# Side-chain requirements of a nanobody modelled against a Polyangium DUF6968 protein

The target is a DUF6968 domain-containing protein from Polyangium.

Target sequence: MSATMHTQELQWLPPEGGPARTITVTISPPEPQGDMYAAVIDIAGFDEPCTKRIYGADAEQAAELANKTVPALLDLRARGGTLTPTD

Starting nanobody, numbered sequentially along the chain: QVQLVESGGALVQPGGSLRLSCAASGFTIRDYAMSWYRQAPGKEREWVAAVLPFDGITSYEDSVKGRFTISRDDARNTVYLQMNSLKPEDTAVYYCARGDLEGWVLKRYWGQGTQVTVSS

Predicted starting complex, target first:
Amino acid sequence: MSATMHTQELQWLPPEGGPARTITVTISPPEPQGDMYAAVIDIAGFDEPCTKRIYGADAEQAAELANKTVPALLDLRARGGTLTPTD
Amino acid sequence: QVQLVESGGALVQPGGSLRLSCAASGFTIRDYAMSWYRQAPGKEREWVAAVLPFDGITSYEDSVKGRFTISRDDARNTVYLQMNSLKPEDTAVYYCARGDLEGWVLKRYWGQGTQVTVSS
């Protein structure tokens, strides 16, 4: 029923060392876009910002695919470092 | 049951090439980030390369950029690491990994590893 913006804060320990950095993951609620639905993943705090638009045939599919994509984006950007939730 | 089986490690001379394989079973690699790590004697396991699900975007550790290529064959459920221009410092056990998020903790599932030795 309700579409809610989901935001999660993580701590990243880079593999090369140095201080922990705050990573923020935001997933938008899926919205109609043409004949499909789109969800937007925003990841901030790594060396490069990451924004990814994920499409599905309906809102449920767009959300499901977005949730499956977030771990991959985090793994790619973390480069082998450690990610844990802040709270 | 998740399994990752690496193969293709060998002894090669500097400048040589190898192609590592990581056969996955118990899950569909299309849905996950897949990566290669390596561990040299006496050192911590370090990330080497990763490939995203679906669109196949790749990323590499700086010391292997331009020499190593990660790829995936979703039909064979297999990940590859093509290693060219090998150097003695590439000597390590190479591990394939699947990344997963559980309670916002990034967890990794590992294979058994395959030994790569680069020596004259």
């Amino acid at each position: 029923m309700s579409a809610t913006m989901h935001t999660q804060e993580l701590q990243w320990l880079p593999p090369e060392g140095g201080p922990a950095r705050t990573i923020t993951v935001t997933i938008s609620p899926p919205e109609p876009q043409g004949d499909m639905y789109a969800a937007v993943i925003d990841i901030a705090g790594f060396d490069e910002p990451c924004t990814k638009r994920i499409y599905g045939a309906d809102a449920e599919q767009a959300a499901e695919l977005a949730n499956k994509t977030v771990p991959a984006l985090l793994d790619l950007r973390a480069r082998g470092g450690t990610l844990t939730p802040t709270d | 049951q998740v399994q990752l089986v690496e193969s293709g490690g060998a002894l090669v001379q500097p400048g040589g090439s190898l192609r590592l394989s990581c056969a996955a079973s118990g899950f569909t690699i299309r849905d996950y980030a897949m990566s290669w790590y390596r561990q040299a004697p006496g050192k911590e396991r370090e990330w080497v390369a990763a490939v995203l699900p679906f669109d196949g975007i790749t990323s590499y550790e700086d010391s292997v950029k331009g020499r190593f290529t990660i790829s995936r064959d979703d039909a064979r459920n297999t990940v590859y690491l093509q290693m060219n221009s090998l150097k003695p410092e590439d000597t390590a056990v190479y591990y394939c990994a699947r990344g997963d998020l559980e309670g916002w903790v990034l967890k990794r599932y590992w294979g058994q590893g395959t030994q790569v030795t680069v020596s004259s």

All complexes here are modelled, and the binding outcomes drawn from them are predictions rather than measurements.

## 1. Design A33M

Predicted affinity for the target improves after A33M, and this design becomes the running best. Ala33, in the binder's CDR1, touches only target Ala72, whereas methionine also reaches Asp75 and Leu76 on the same helix. Elsewhere, binder Leu106 gains a backbone hydrogen bond with target Leu83, and binder Arg108 gains one to the backbone of target Gly80. Fuller coverage of the helix probably helps seat the nanobody.

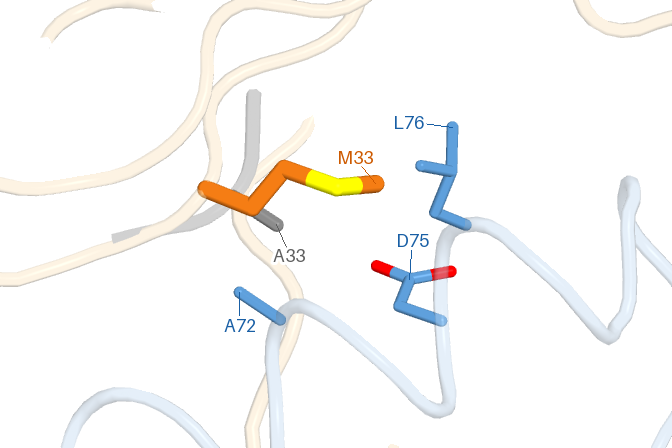
A33M is shown with the old side chain in gray, the new one in orange, and target Ala72, Asp75 and Leu76 in blue. Throughout, dashed lines are the polar contacts of just the one model drawn; only those that persist from model to model count as bonds in the text.

## 2. Design M34I

Per the model, M34I probably boosts affinity, and it is carried forward with Met33. Neither methionine nor isoleucine at this CDR1 position keeps contact with the target, so the contacts do not explain the gain.

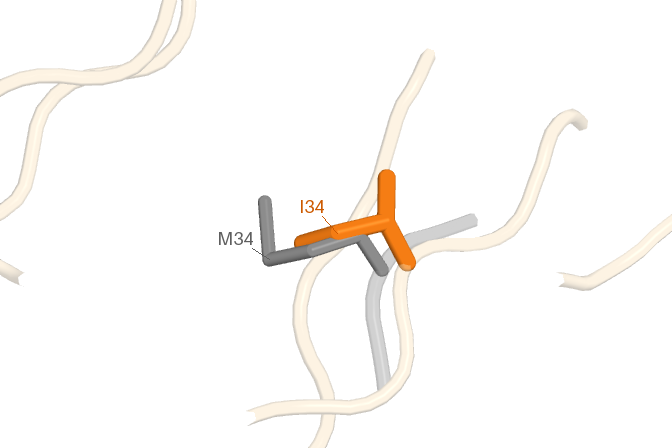
M34I is shown with no target residue near enough to draw.

## 3. Design W104D

With W104D, the binder is predicted to hold the target far less firmly. In the running best, Trp104 of CDR3 hydrogen-bonds to target Gln8 and lies against it and Leu10, Val25, Val70, Leu74 and Pro85. The aspartate variant cannot be placed reliably on the target. A small, charged side chain is presumably a poor substitute for a broad ring in this mostly nonpolar pocket.

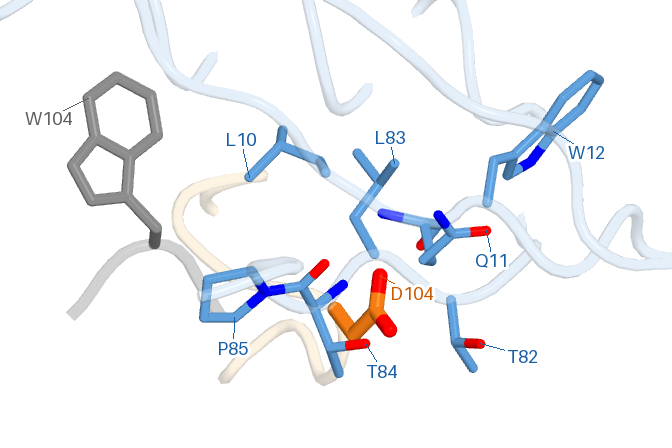
W104D is laid onto the earlier design's pose, near target residues including Leu10, Trp12, Leu83 and Pro85.

## 4. Design R30D

Computed affinity is essentially unchanged after R30D, and the edit is not kept. This CDR1 position makes no lasting contact with the target with either charge. The salt bridge between binder Asp55 and target Lys52 disappears without evident cost, which suggests that it contributes little.

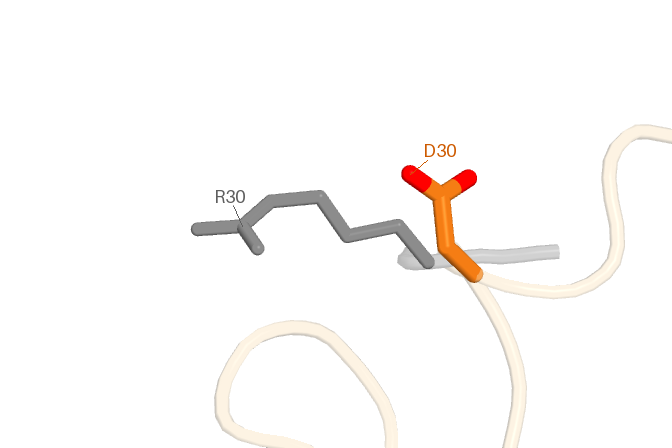
R30D is shown with no target residue within drawing range.

## 5. Design R108W

The model indicates that R108W lowers affinity sharply. Arg108, in CDR3, forms a salt bridge with target Asp75, rests on Gly80 and hydrogen-bonds to the backbone of Gly80 and Gly81 in a target loop. Tryptophan yields no dependable complex, probably because it lacks the charge and cannot reproduce arginine's spread of hydrogen-bond donors.

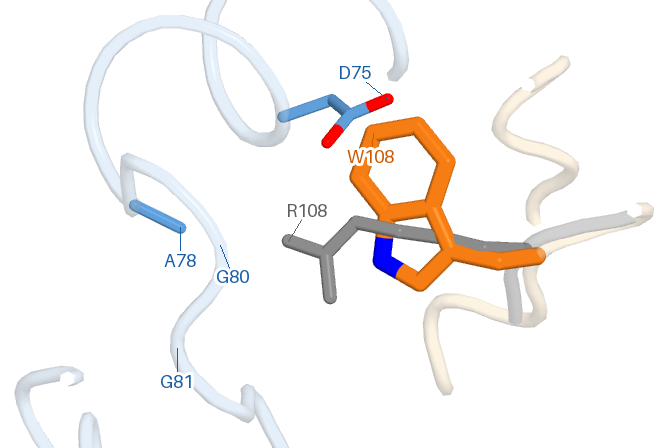
R108W is superimposed on the earlier design's pose, beside target Asp75, Ala78, Gly80 and Gly81.

## 6. Design M33I

With M33I, the binder is expected to hold the target more firmly, and the running best now carries Ile33 and Ile34. Isoleucine meets the same target residues as methionine: Ala72, Asp75 and Leu76. The contacts alone therefore do not account for the gain, although a branched, less flexible side chain may lose less freedom on settling against the helix.

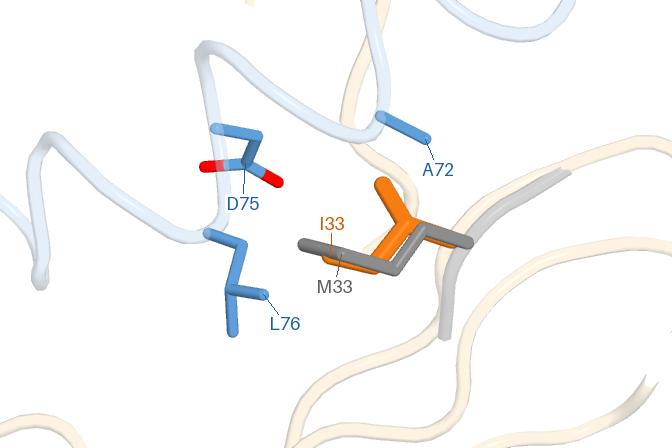
M33I is shown against target Ala72, Asp75 and Leu76.

## 7. Design D55P

Predicted affinity falls steeply after D55P. Asp55, in CDR2, only grazes target Lys52, and proline has no persistent partner on the target. The neighbouring binder residue Phe54 shifts from target Lys68 to Thr69, while binder Trp104 picks up target Leu74. Proline restricts the backbone, so a distorted CDR2 is a likelier cause than the loss of a marginal contact.

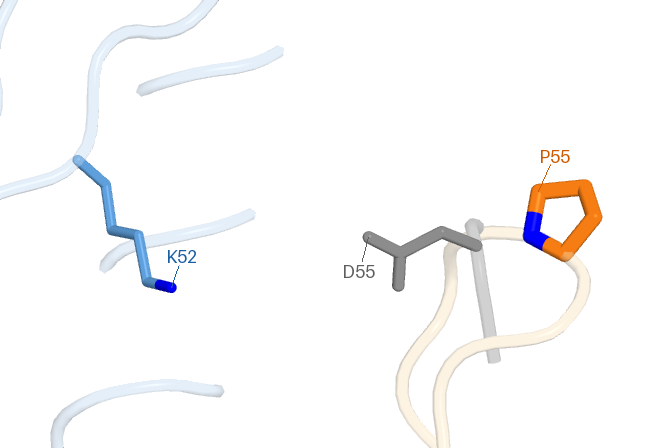
D55P is shown near target Lys52.

## 8. Design L101Y

Per the model, L101Y probably weakens binding greatly. Leu101, in CDR3, sits against the nonpolar helix residues Pro71 and Leu74 of the target. With tyrosine, the model settles on no trustworthy arrangement, suggesting that a rigid ring with a polar tip fits this patch poorly.

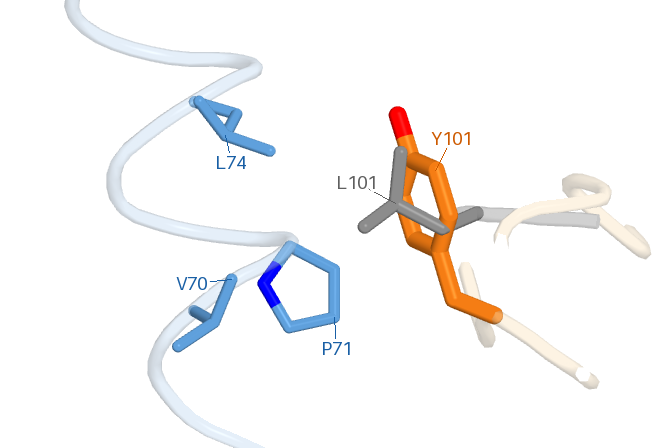
L101Y is shown with target Val70, Pro71 and Leu74.

## 9. Design I33E

With I33E, the modelled binder holds the target much less firmly. Where Ile33 covers target Ala72, Asp75 and Leu76, glutamate retains only the packing against Ala72 and brings its negative charge close to Asp75. Repulsion and lost nonpolar contact probably both contribute.

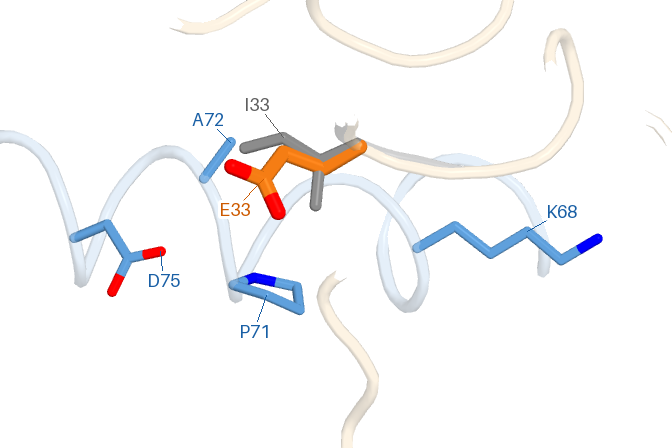
I33E is shown with the old binder laid onto the new pose, beside target Lys68, Pro71, Ala72 and Asp75.

## 10. Design I33V

Computed affinity is greatly reduced after I33V. Valine, one carbon smaller than isoleucine, still touches target Ala72 and Asp75 but misses Leu76, which binder Ser59 now contacts. The salt bridge from binder Asp31 to target Lys68 is also lost, as is the hydrogen bond from binder Arg108 to target Gly80. Reach seems to matter at position 33, since the favored methionine and isoleucine both extend to Leu76, while alanine, glutamate and valine do not.

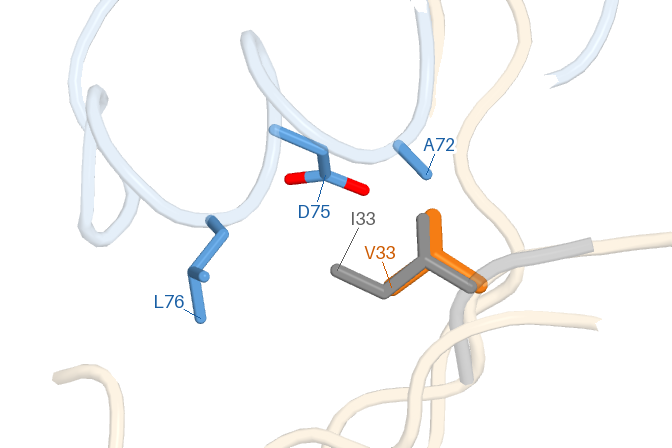
I33V is shown against target Ala72, Asp75 and Leu76.

## 11. Design L101W

The model predicts that L101W lowers affinity severely. Tryptophan contacts target Pro71 and Leu74 just as leucine does, so the pattern of contacts leaves the loss unexplained. Together with the tyrosine result, it suggests that large aromatic rings suit this site less well than a compact aliphatic chain.

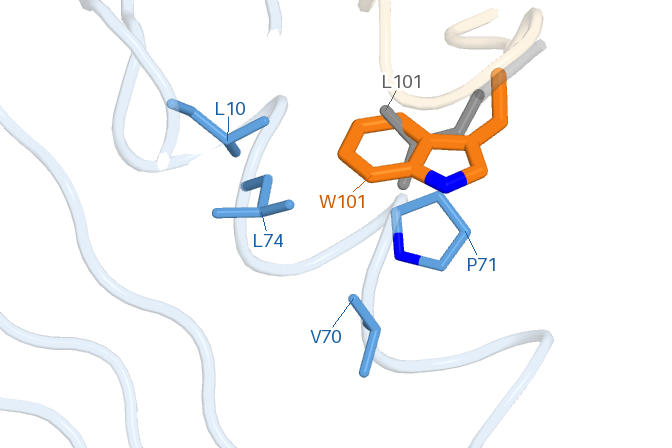
L101W is shown with target Leu10, Val70, Pro71 and Leu74.

## 12. Design R108Y

With R108Y, the binder's predicted hold on the target is far weaker. No credible complex emerges to replace the one in which arginine links target Asp75 to Gly80 and Gly81. Tyrosine can donate a hydrogen bond, but a neutral ring apparently cannot stand in for the charged guanidinium group.

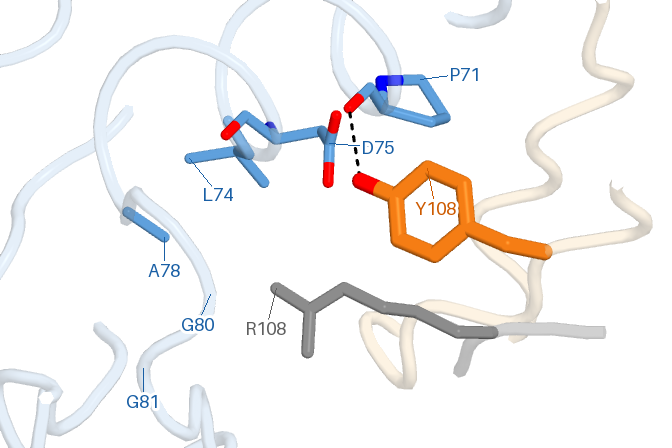
R108Y is shown near target residues including Asp75, Ala78, Gly80 and Gly81.

## 13. Design D100E

Predicted affinity stays about the same after D100E, so the running best retains Asp100. Both acids at this CDR3 position merely brush target Pro71. The edit preserves the charge, and the extra length finds no new partner.

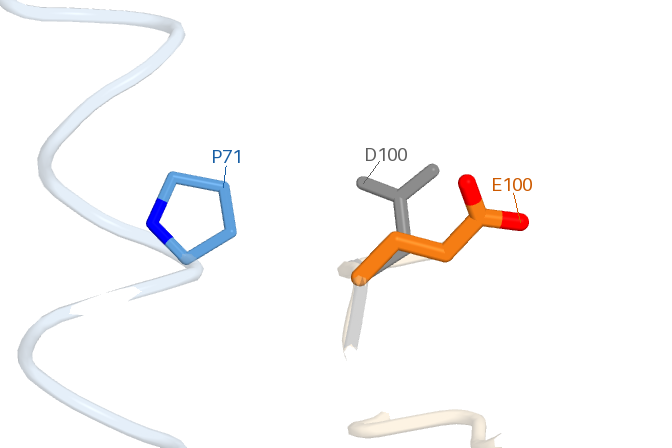
D100E is shown beside target Pro71.

## 14. Design D55F

Per the model, D55F probably makes little difference to affinity, and it is not carried forward. Phenylalanine gives up aspartate's faint contact with target Lys52 without forming a stable one of its own, while binder Trp104 adds target Leu74. Tolerance of so different a side chain supports the inference that proline's penalty here arises from the backbone.

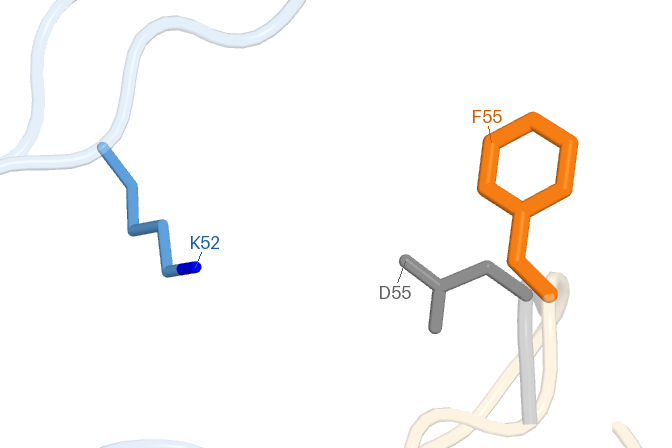
D55F is shown near target Lys52.

## 15. Design R108S

With R108S, the binder is expected to grip the target far more loosely, and its placement becomes uncertain. Serine is uncharged and probably too short to span target Asp75 and the Gly80 and Gly81 backbone as arginine does. Because small and large replacements both fare badly, the loss of arginine's chemistry is a better explanation than crowding.

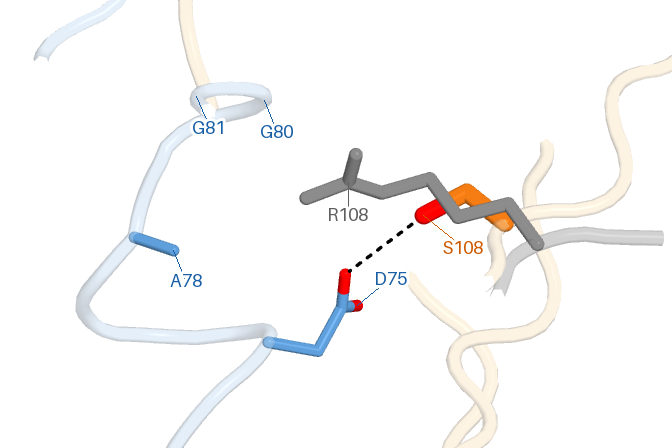
R108S is shown with target Asp75, Ala78, Gly80 and Gly81.

## 16. Design L106R

Modelled affinity drops heavily after L106R. Leu106, in CDR3, nestles against target Asp75 and Leu83, and its backbone hydrogen-bonds to that of Leu83, a strand residue. The arginine variant has no well-defined binding position, despite the nearby negative charge of Asp75. The site probably needs close nonpolar packing that a long, charged chain disrupts.

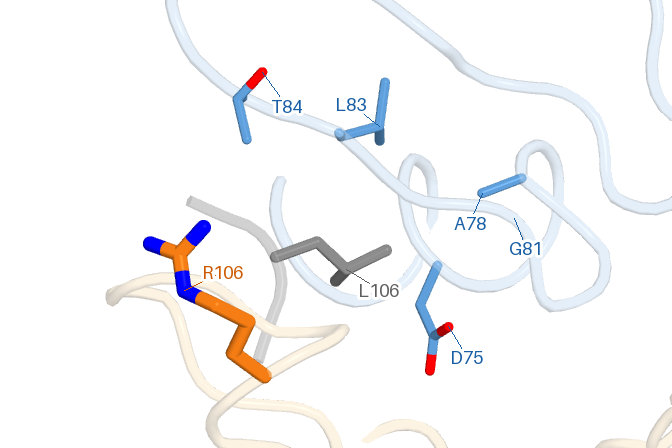
L106R is laid onto the earlier design's pose, beside target Asp75, Ala78, Gly81, Leu83 and Thr84.

## 17. Design W104Y

According to the model, W104Y lowers affinity by a wide margin. Tyrosine keeps tryptophan's contacts with target Gln8, Leu10 and Pro85 but not those with Val25 and Val70. Binder Asp31 also loses its salt bridge to target Lys68, and binder Phe54 leaves target Leu65. Aromatic character alone seems insufficient, and filling the pocket probably takes the larger indole ring.

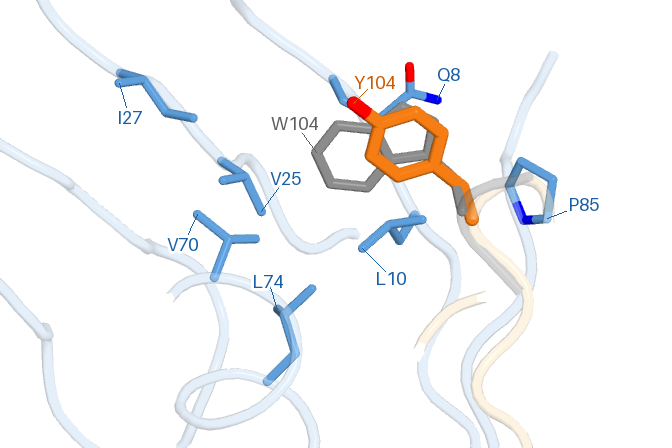
W104Y is shown among target Gln8, Leu10, Val25, Ile27, Val70, Leu74 and Pro85.

## The highest-ranked design

The best design overall is design 6, which differs from the start by A33I/M34I. Its predicted binding is far better than that of the starting nanobody, and its interface is modelled with confidence.

Final sequence: QVQLVESGGALVQPGGSLRLSCAASGFTIRDYIISWYRQAPGKEREWVAAVLPFDGITSYEDSVKGRFTISRDDARNTVYLQMNSLKPEDTAVYYCARGDLEGWVLKRYWGQGTQVTVSS

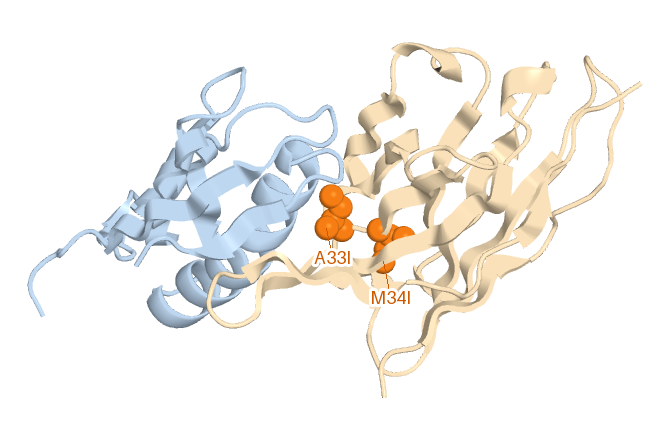
The whole final complex is shown with the target in pale blue, the binder in pale orange and the A33I/M34I side chains as orange spheres.

## What the predictions favor

The predictions favor a binder that combines closely fitted nonpolar side chains with a charged anchor, mainly in CDR3. Binder position 104 calls for tryptophan, which reaches target Val25 and Val70. Leucine is preferred at 101, against target Pro71 and Leu74, and at 106, against target Asp75 and Leu83. Arginine at 108 supplies the anchor, joining target Asp75 to the backbone of Gly80 and Gly81.

In CDR1, position 33 does best with a nonpolar chain long enough to reach target Leu76, with isoleucine ahead of methionine. Isoleucine is also favored at 34, for reasons the contacts do not reveal. The peripheral edits R30D, D55F and D100E make little predicted difference.

The binder substitutions to avoid are short or acidic residues at 33, proline at 55, large aromatics at 101, smaller residues at 104, arginine at 106 and neutral replacements at 108.